The target is a DUF1330 domain-containing protein from Noviherbaspirillum pedocola.

Target sequence: MPNAYVVGKISVKDERKWVEYRNQVPATIAPWGGEVVFRGKKASDFAKENPYTDIVVIRFPSIEAAKAWEASPAYQSIIPLRQEAAEVMLTAYQA

Starting minibinder: SIYLSMSDEAARRYVAILEKLIAEGNPTARRHAEEFARVLEANESKLSEEQREVLRKLREILSR

Backbone model:
Amino acid sequence: MPNAYVVGKISVKDERKWVEYRNQVPATIAPWGGEVVFRGKKASDFAKENPYTDIVVIRFPSIEAAKAWEASPAYQSIIPLRQEAAEVMLTAYQA
Amino acid sequence: SIYLSMSDEAARRYVAILEKLIAEGNPTARRHAEEFARVLEANESKLSEEQREVLRKLREILSR
Repeated sequence: MPNAYVVGKISVKDERKWVEYRNQVPATIAPWGGEVVFRGKKASDFAKENPYTDIVVIRFPSIEAAKAWEASPAYQSIIPLRQEAAEVMLTAYQA
Repeated sequence: SIYLSMSDEAARRYVAILEKLIAEGNPTARRHAEEFARVLEANESKLSEEQREVLRKLREILSR
């Protein structure tokens, strides 16, 4: 089965809450085989404006694992904190 | 428990995903379905009708 990648594009609203949210994410992805493979800050826009300043990429062993993670009660329970902490565009891609 | 605070929609969506993964032989999904069922069983007297339906579905899936 092909790997899936969840891409988060992030604009932080509250840095303290963002750190609190981010620290909890690894425990939610691990049961589903998730691994953070990239974090970064935007350096330049080369075509069209991207309003998000930060990016995270999480690799899962399948699209079904990524969907199970997103739907899981462990992750769902921290979404209210995420929403207070940042604007996030969260999209799954299949390799 | 976070299982008890899930909305009905979230619980149904999660169980549907677990069912698919269990049918494919995923042991992680089976373990999470068992955990969900255990929490609901431990609180059976307090469950809403929708939560009782979720427990029935989980038991059916796990009996396969």

Nothing was measured in a lab: every structure and outcome here is a computed prediction.

## Trial 1: Met6 and Ala29

My guess from the prediction was that mutating binder methionine 6 to glutamine and alanine 29 to leucine greatly weakened binding. Met6 had rested on target Pro73, while Ala29 had grazed target Trp32. Added polarity or crowding may have hurt, but the discarded variant could not be placed reliably.

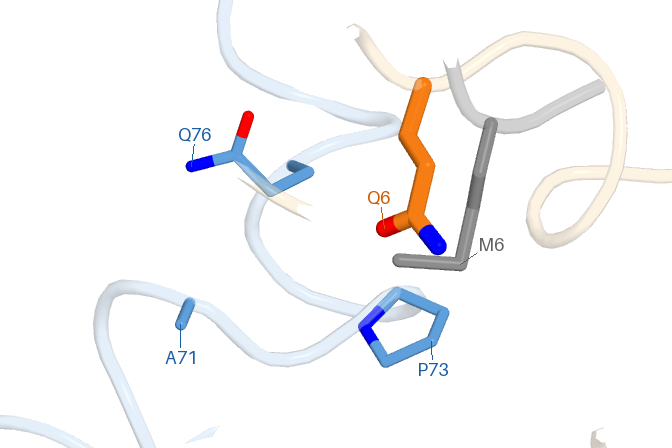
Methionine 6 to glutamine, with the old side chain gray, the new one orange, and target Ala71, Pro73 and Gln76 blue. The close-ups each come from a single predicted structure, whose polar contacts are dashed; the text follows the consensus of the predictions, so the two can differ.

## Trial 2: Ile2 and Arg13

When isoleucine 2 to threonine and arginine 13 to glutamate were applied, predicted binding weakened, and both were dropped. Arg13 had formed a salt bridge with target Glu70, which glutamate might repel, and Ile2 had touched target Pro73. The new pose was uncertain.

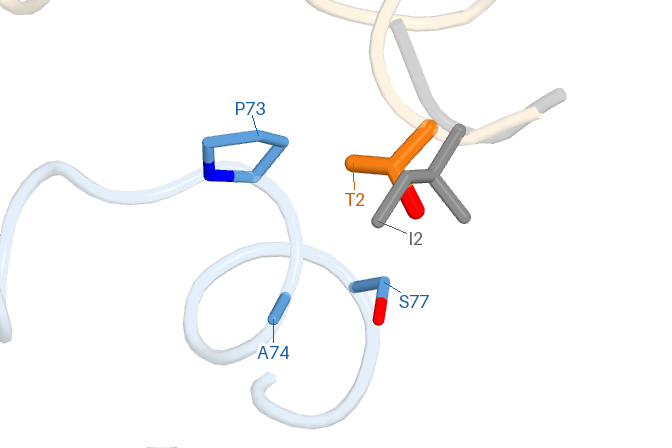
Isoleucine 2 to threonine, overlaid on the earlier pose, with target Pro73, Ala74 and Ser77.

## Trial 3: Tyr14 and Thr28

Relative to the starting design, tyrosine 14 to phenylalanine with threonine 28 to methionine was predicted to bind far worse. Tyr14 had spanned target Trp32, Ala71, Ser72 and Pro73, and Thr28 had met target Pro31 and Trp32. Both discarded mutations removed a hydroxyl, but no dependable structure showed whether that mattered.

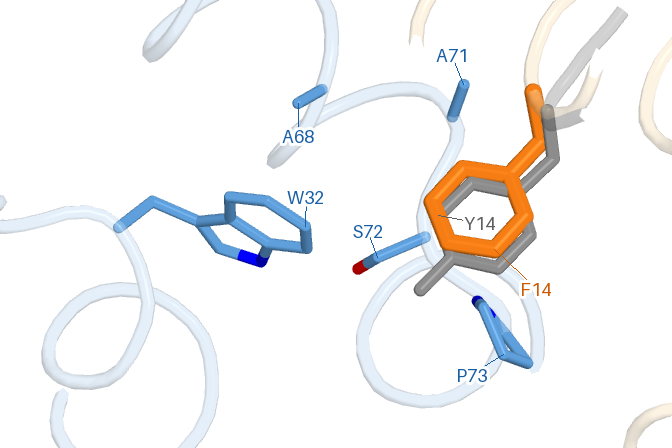
Tyrosine 14 to phenylalanine, with target Trp32, Ala71 and Pro73.

## Trial 4: Ile2 and Tyr3

With isoleucine 2 to phenylalanine and tyrosine 3 to phenylalanine in place, predicted binding fell, so neither was kept. Both original loop residues had leaned on target Pro73. Aromatic rings often suit proline, but the uncertain pose left this loss unexplained.

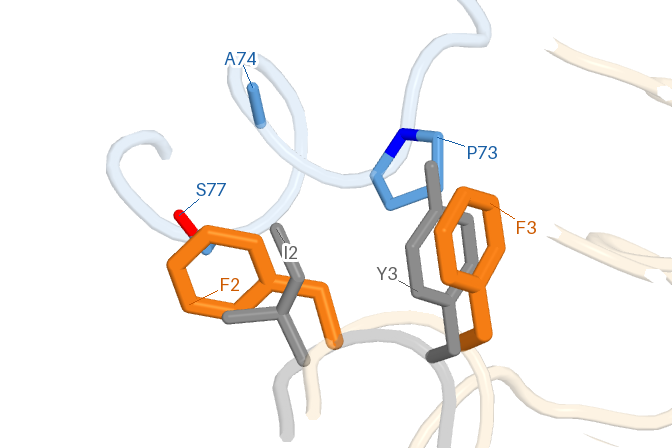
Isoleucine 2 and tyrosine 3 to phenylalanine, with target Pro73, Ala74 and Ser77.

## Trial 5: Tyr14 and Leu18

My reading of the prediction was that tyrosine 14 to leucine with leucine 18 to methionine sharply weakened binding. Both original residues, on the first helix, had touched target Trp32. Losing the broad ring may have hurt, though the rejected variant had no trustworthy pose.

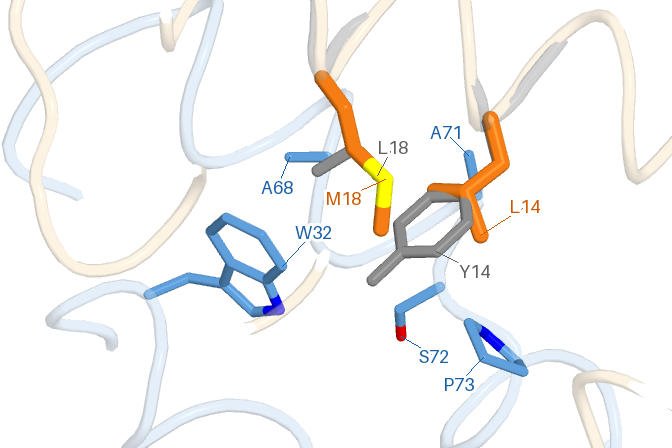
Tyrosine 14 to leucine and leucine 18 to methionine, overlaid on the earlier pose, with target Trp32, Ala71 and Pro73.

## Trial 6: Arg13 and Tyr14

When arginine 13 to histidine and tyrosine 14 to tryptophan were applied, modelled binding weakened, and both were set aside. Shorter, mostly neutral histidine would replace the salt bridge to target Glu70 poorly, and tryptophan might crowd its neighbors. Without a reliable pose, both ideas remained guesses.

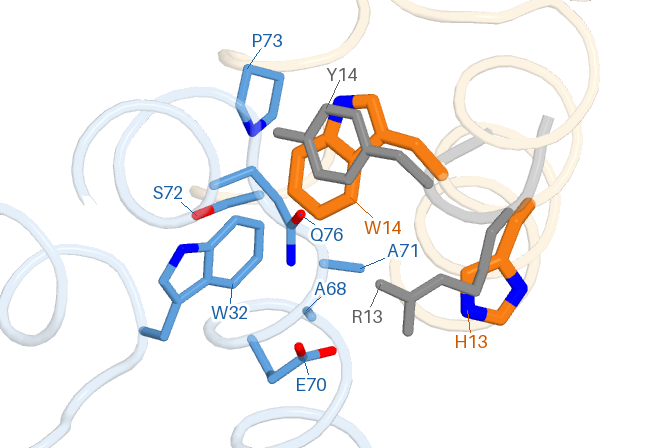
Arginine 13 to histidine and tyrosine 14 to tryptophan, with target Trp32, Glu70 and Pro73.

## Trial 7: Lys20 and Ala29

Relative to the starting design, lysine 20 to tyrosine with alanine 29 to leucine was predicted to bind far worse and was discarded. Lys20 had formed a salt bridge with target Glu64. The new pose was unclear, but a second large loss involving Leu29 hinted at limited room beside target Trp32.

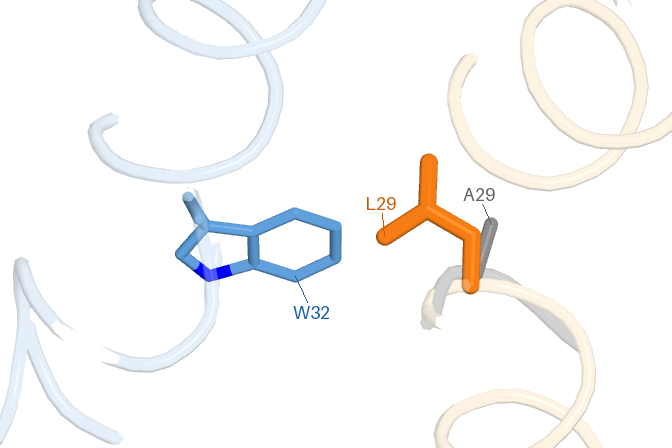
Alanine 29 to leucine, overlaid on the earlier pose, with target Trp32.

## Trial 8: Met6 and His32

With methionine 6 to leucine and histidine 32 to glutamate in place, predicted binding rose greatly, making this the best design so far. Leu6 kept the contact with target Pro73 and added Gln76, while Glu32, on the binder's second helix, lay against target Trp32 as histidine had. Leucine may have fitted more snugly, but neither mutation was tested alone.

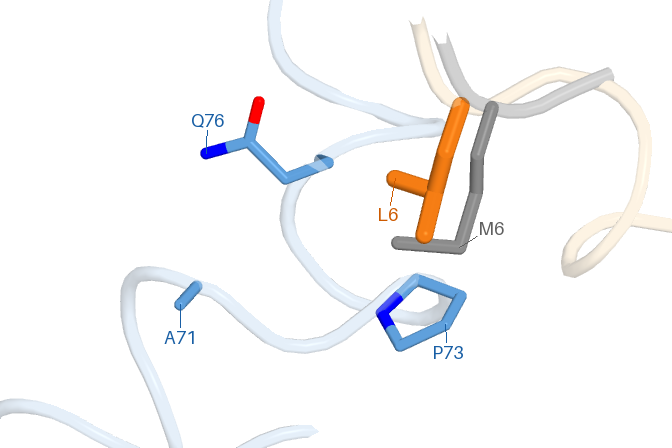
Methionine 6 to leucine, with target Ala71, Pro73 and Gln76.

## Trial 9: Ile2 and Leu21

My guess from the model was that isoleucine 2 to glutamate with leucine 21 to isoleucine greatly weakened binding. Position 2 still reached target Pro73 and Ser77 but lost Ala74, while position 21 stayed against target Glu64. Charge may have suited that largely nonpolar patch around Pro73 poorly. Neither mutation was kept.

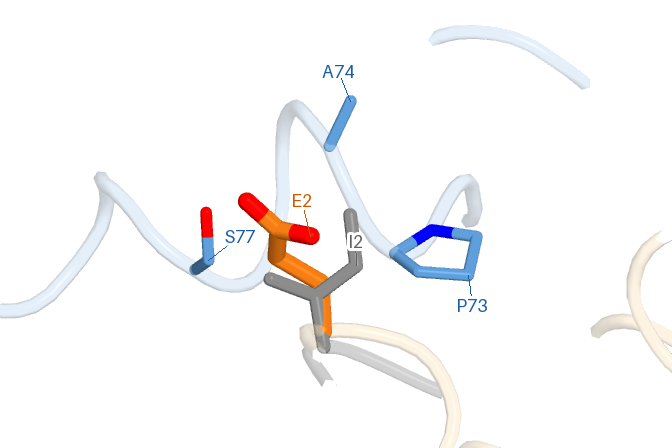
Isoleucine 2 to glutamate, with target Pro73, Ala74 and Ser77.

## Trial 10: Ile2 and Thr28

When isoleucine 2 to leucine and threonine 28 to asparagine were applied, predicted binding weakened. Leu2 lost target Ala74, Asn28 preserved threonine's hydrogen bond to the target's Pro31 backbone, and binder Leu21 gained target Trp32. These mixed shifts offered no clear explanation, and the pair was dropped.

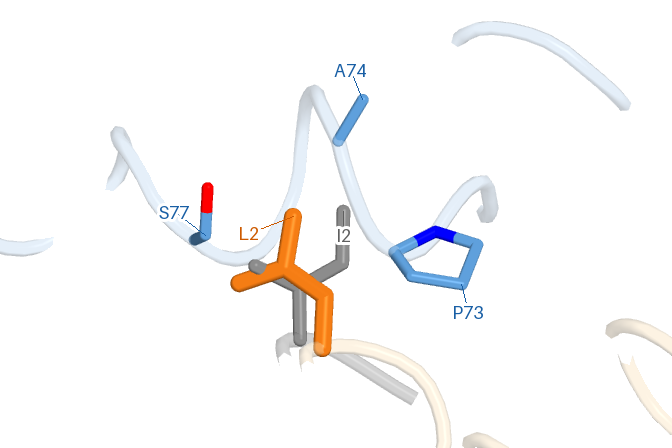
Isoleucine 2 to leucine, with target Pro73, Ala74 and Ser77.

## Trial 11: Lys20

Relative to the best design so far, lysine 20 to proline was predicted to bind better and was kept. Lys20 no longer touched the target consistently, and neither did proline. Binder Ala29 gained target Trp32, while binder Leu21 lost target Glu64. Proline usually disrupts helices and may have reshaped this one, but the contacts did not explain the gain.

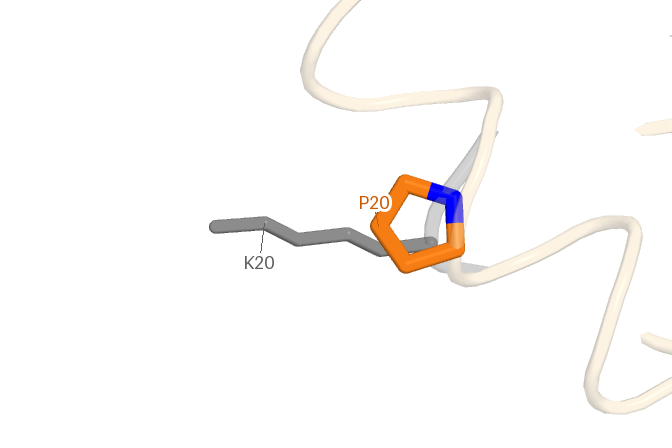
Lysine 20 to proline, with no target residue close enough to draw.

## Trial 12: Tyr3

With tyrosine 3 to asparagine in place, predicted binding fell steeply, so tyrosine stayed. Its contact with target Pro73 vanished in the variant, binder Ile2 came off target Pro73 and Ala74, and binder Tyr14 came off target Trp32. This single mutation suggested that the ring also helped seat other binder residues.

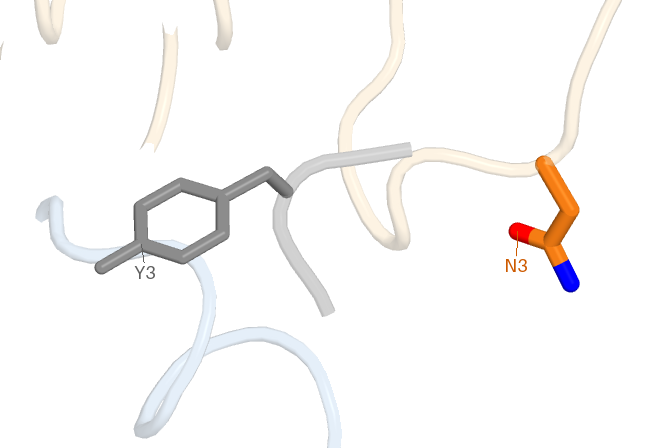
Tyrosine 3 to asparagine, with the old binder overlaid on the new pose and no target residue near enough to draw.

## Trial 13: Ala10 and Ile17

My reading of the prediction was that alanine 10 to threonine with isoleucine 17 to alanine strengthened binding, and both were carried forward. Thr10 made new contacts with target Ala71 and Gln76, while Ala17 retained target Lys67 and Ala68. Binder Tyr14, Pro20 and Leu21 gained target Ala68, Glu64 and Trp32, respectively, perhaps because the helix settled closer.

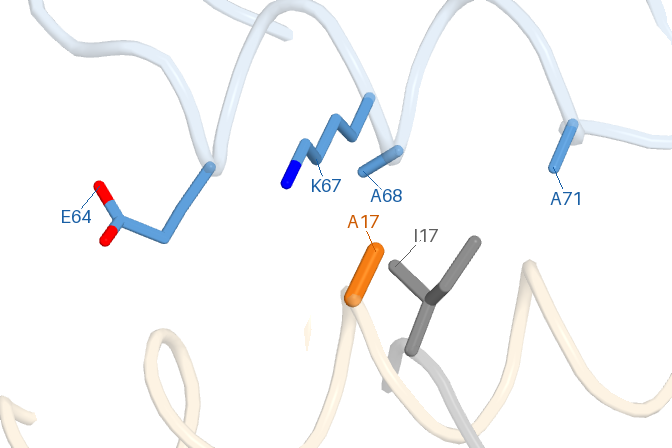
Isoleucine 17 to alanine, with target Glu64, Lys67 and Ala68.

## Trial 14: Ile2 and Thr10

When isoleucine 2 to tyrosine and threonine 10 to tyrosine were applied, modelled binding weakened sharply, and both were rejected. Tyr2 hydrogen-bonded to the target's Ala71 backbone, and Tyr10 to target Glu70. However, binder Leu6 lost target Pro73 and Gln76, and binder Arg13 lost its salt bridge. The rings apparently displaced more than they added.

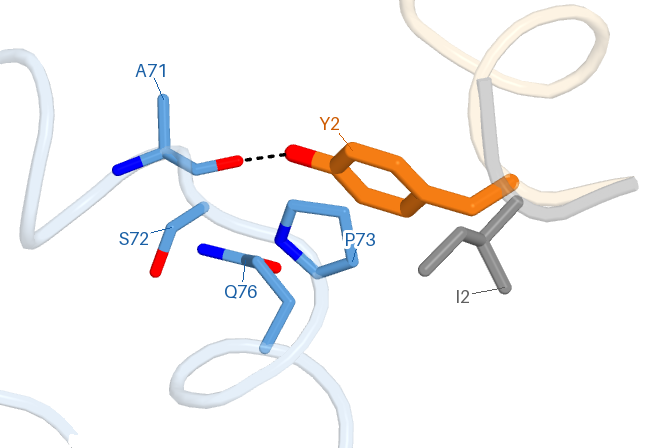
Isoleucine 2 to tyrosine, with the old binder overlaid on the new pose beside target Ala71, Pro73 and Gln76.

## Trial 15: Leu6 and Glu32

Relative to the best design so far, leucine 6 to alanine with glutamate 32 to methionine was predicted to bind far worse and was dropped. Ala6 seemed too short to reach target Pro73 and Gln76. Met32 added target Pro31, but binder Thr28 lost its hydrogen bond there, and binder Thr10 and Tyr14 lost some packing.

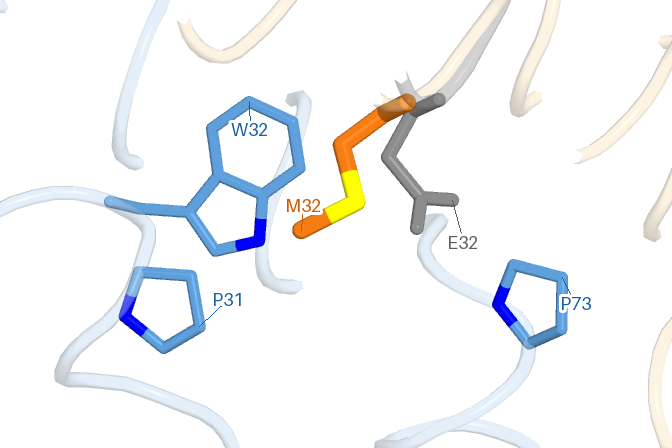
Glutamate 32 to methionine, with target Pro31, Trp32 and Pro73.

## Trial 16: Arg13 and Pro20

With arginine 13 to aspartate and proline 20 to arginine in place, predicted binding fell greatly, so neither stayed. Arg20 formed a salt bridge with target Glu64, but Asp13 lost the one with target Glu70 and only brushed Ala71. The bridges may not have been interchangeable, though removing proline could also have hurt.

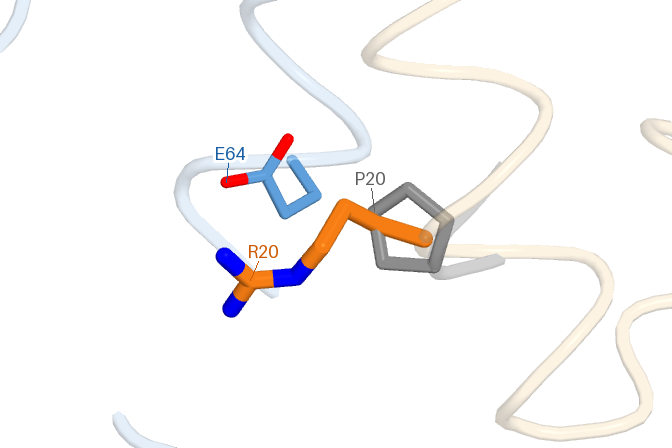
Proline 20 to arginine, with target Glu64.

## Trial 17: Asp8

My guess from the model was that aspartate 8 to proline left binding about unchanged, and it was not adopted. Neither residue made lasting target contact, and proline is often tolerated near the start of a helix.

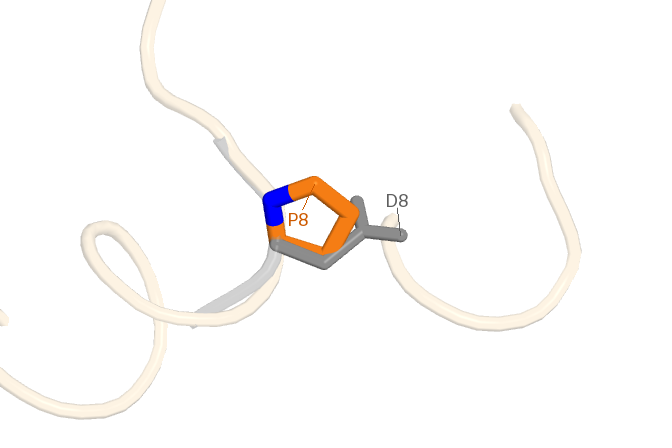
Aspartate 8 to proline, with no target residue close enough to draw.

## Trial 18: Ile2 and Ser5

When isoleucine 2 to leucine and serine 5 to glutamate were applied, predicted binding strengthened, and both were kept. Leu2 touched target Ser77 as well as Pro73, binder Leu21 gained target Ala65, and position 5 still made no consistent contact. Leu2 had been part of a loss in trial 10, so its partner mutation or the surrounding design probably mattered.

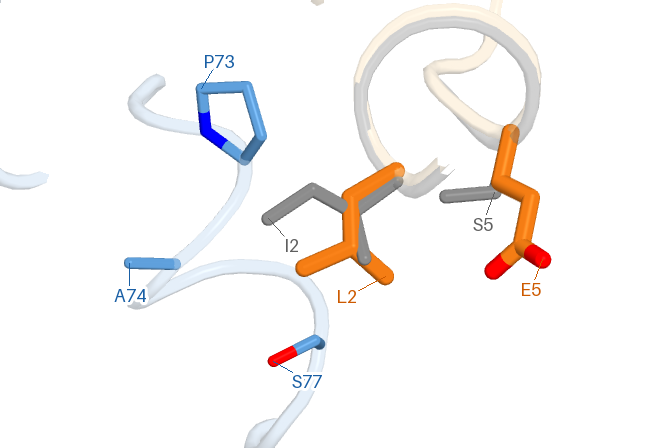
Isoleucine 2 to leucine and serine 5 to glutamate, with target Pro73, Ala74 and Ser77.

## Trial 19: Leu6 and Tyr14

Relative to the best design so far, leucine 6 to tryptophan with tyrosine 14 to leucine was predicted to bind far worse and was discarded. Trp6 traded target Gln76 for Ala71 and Ser72, while Leu14 lost target Trp32, Ser72 and Pro73. A ring on the loop apparently could not replace one on the helix.

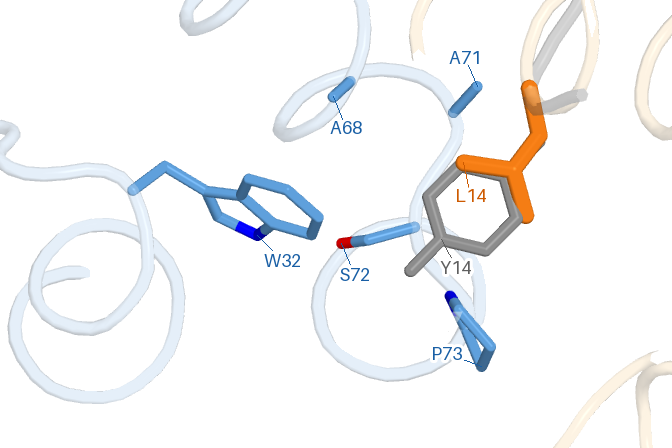
Tyrosine 14 to leucine, with target Trp32, Ala68, Ala71, Ser72 and Pro73.

## What this target wants

The best design overall came from trial 18 and was predicted to bind far better than the start.

Final sequence: SLYLELSDETARRYVAALEPLIAEGNPTARREAEEFARVLEANESKLSEEQREVLRKLREILSR

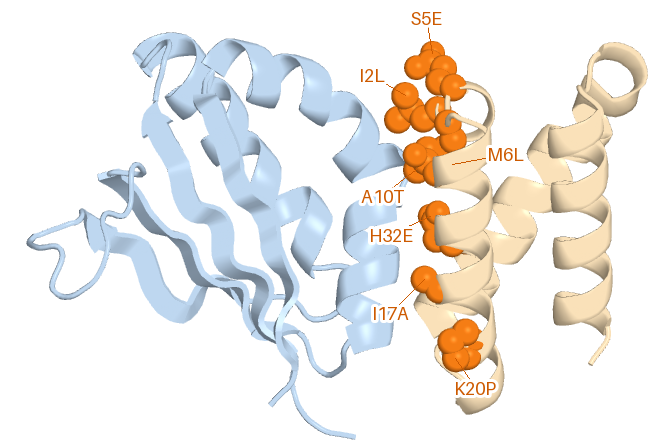
The final complex, with the target pale blue, the binder pale orange and side chains that differ from the start as orange spheres.

The predictions favored nonpolar packing around target Pro73, supplied by binder Leu2, Tyr3 and Leu6, with the clearest evidence for Tyr3. On the first helix, they favored tyrosine at 14 spanning target Trp32 and Pro73, arginine at 13 pairing with target Glu70, small side chains at 10 and 17, and proline at 20. Binder Leu18, Leu21, Thr28 and Glu32 surrounded target Trp32, with Thr28 also hydrogen-bonding to the target's Pro31 backbone.

The predictions disfavored variants that shrank binder residues 3 or 6, replaced Arg13 or Tyr14, put a charge or ring at 2, or placed a bulky residue at 10 or 29. Most of those mutations came in pairs, so individual blame remained uncertain. New hydrogen bonds and salt bridges did not pay off in the variants that lost the bridge to target Glu70.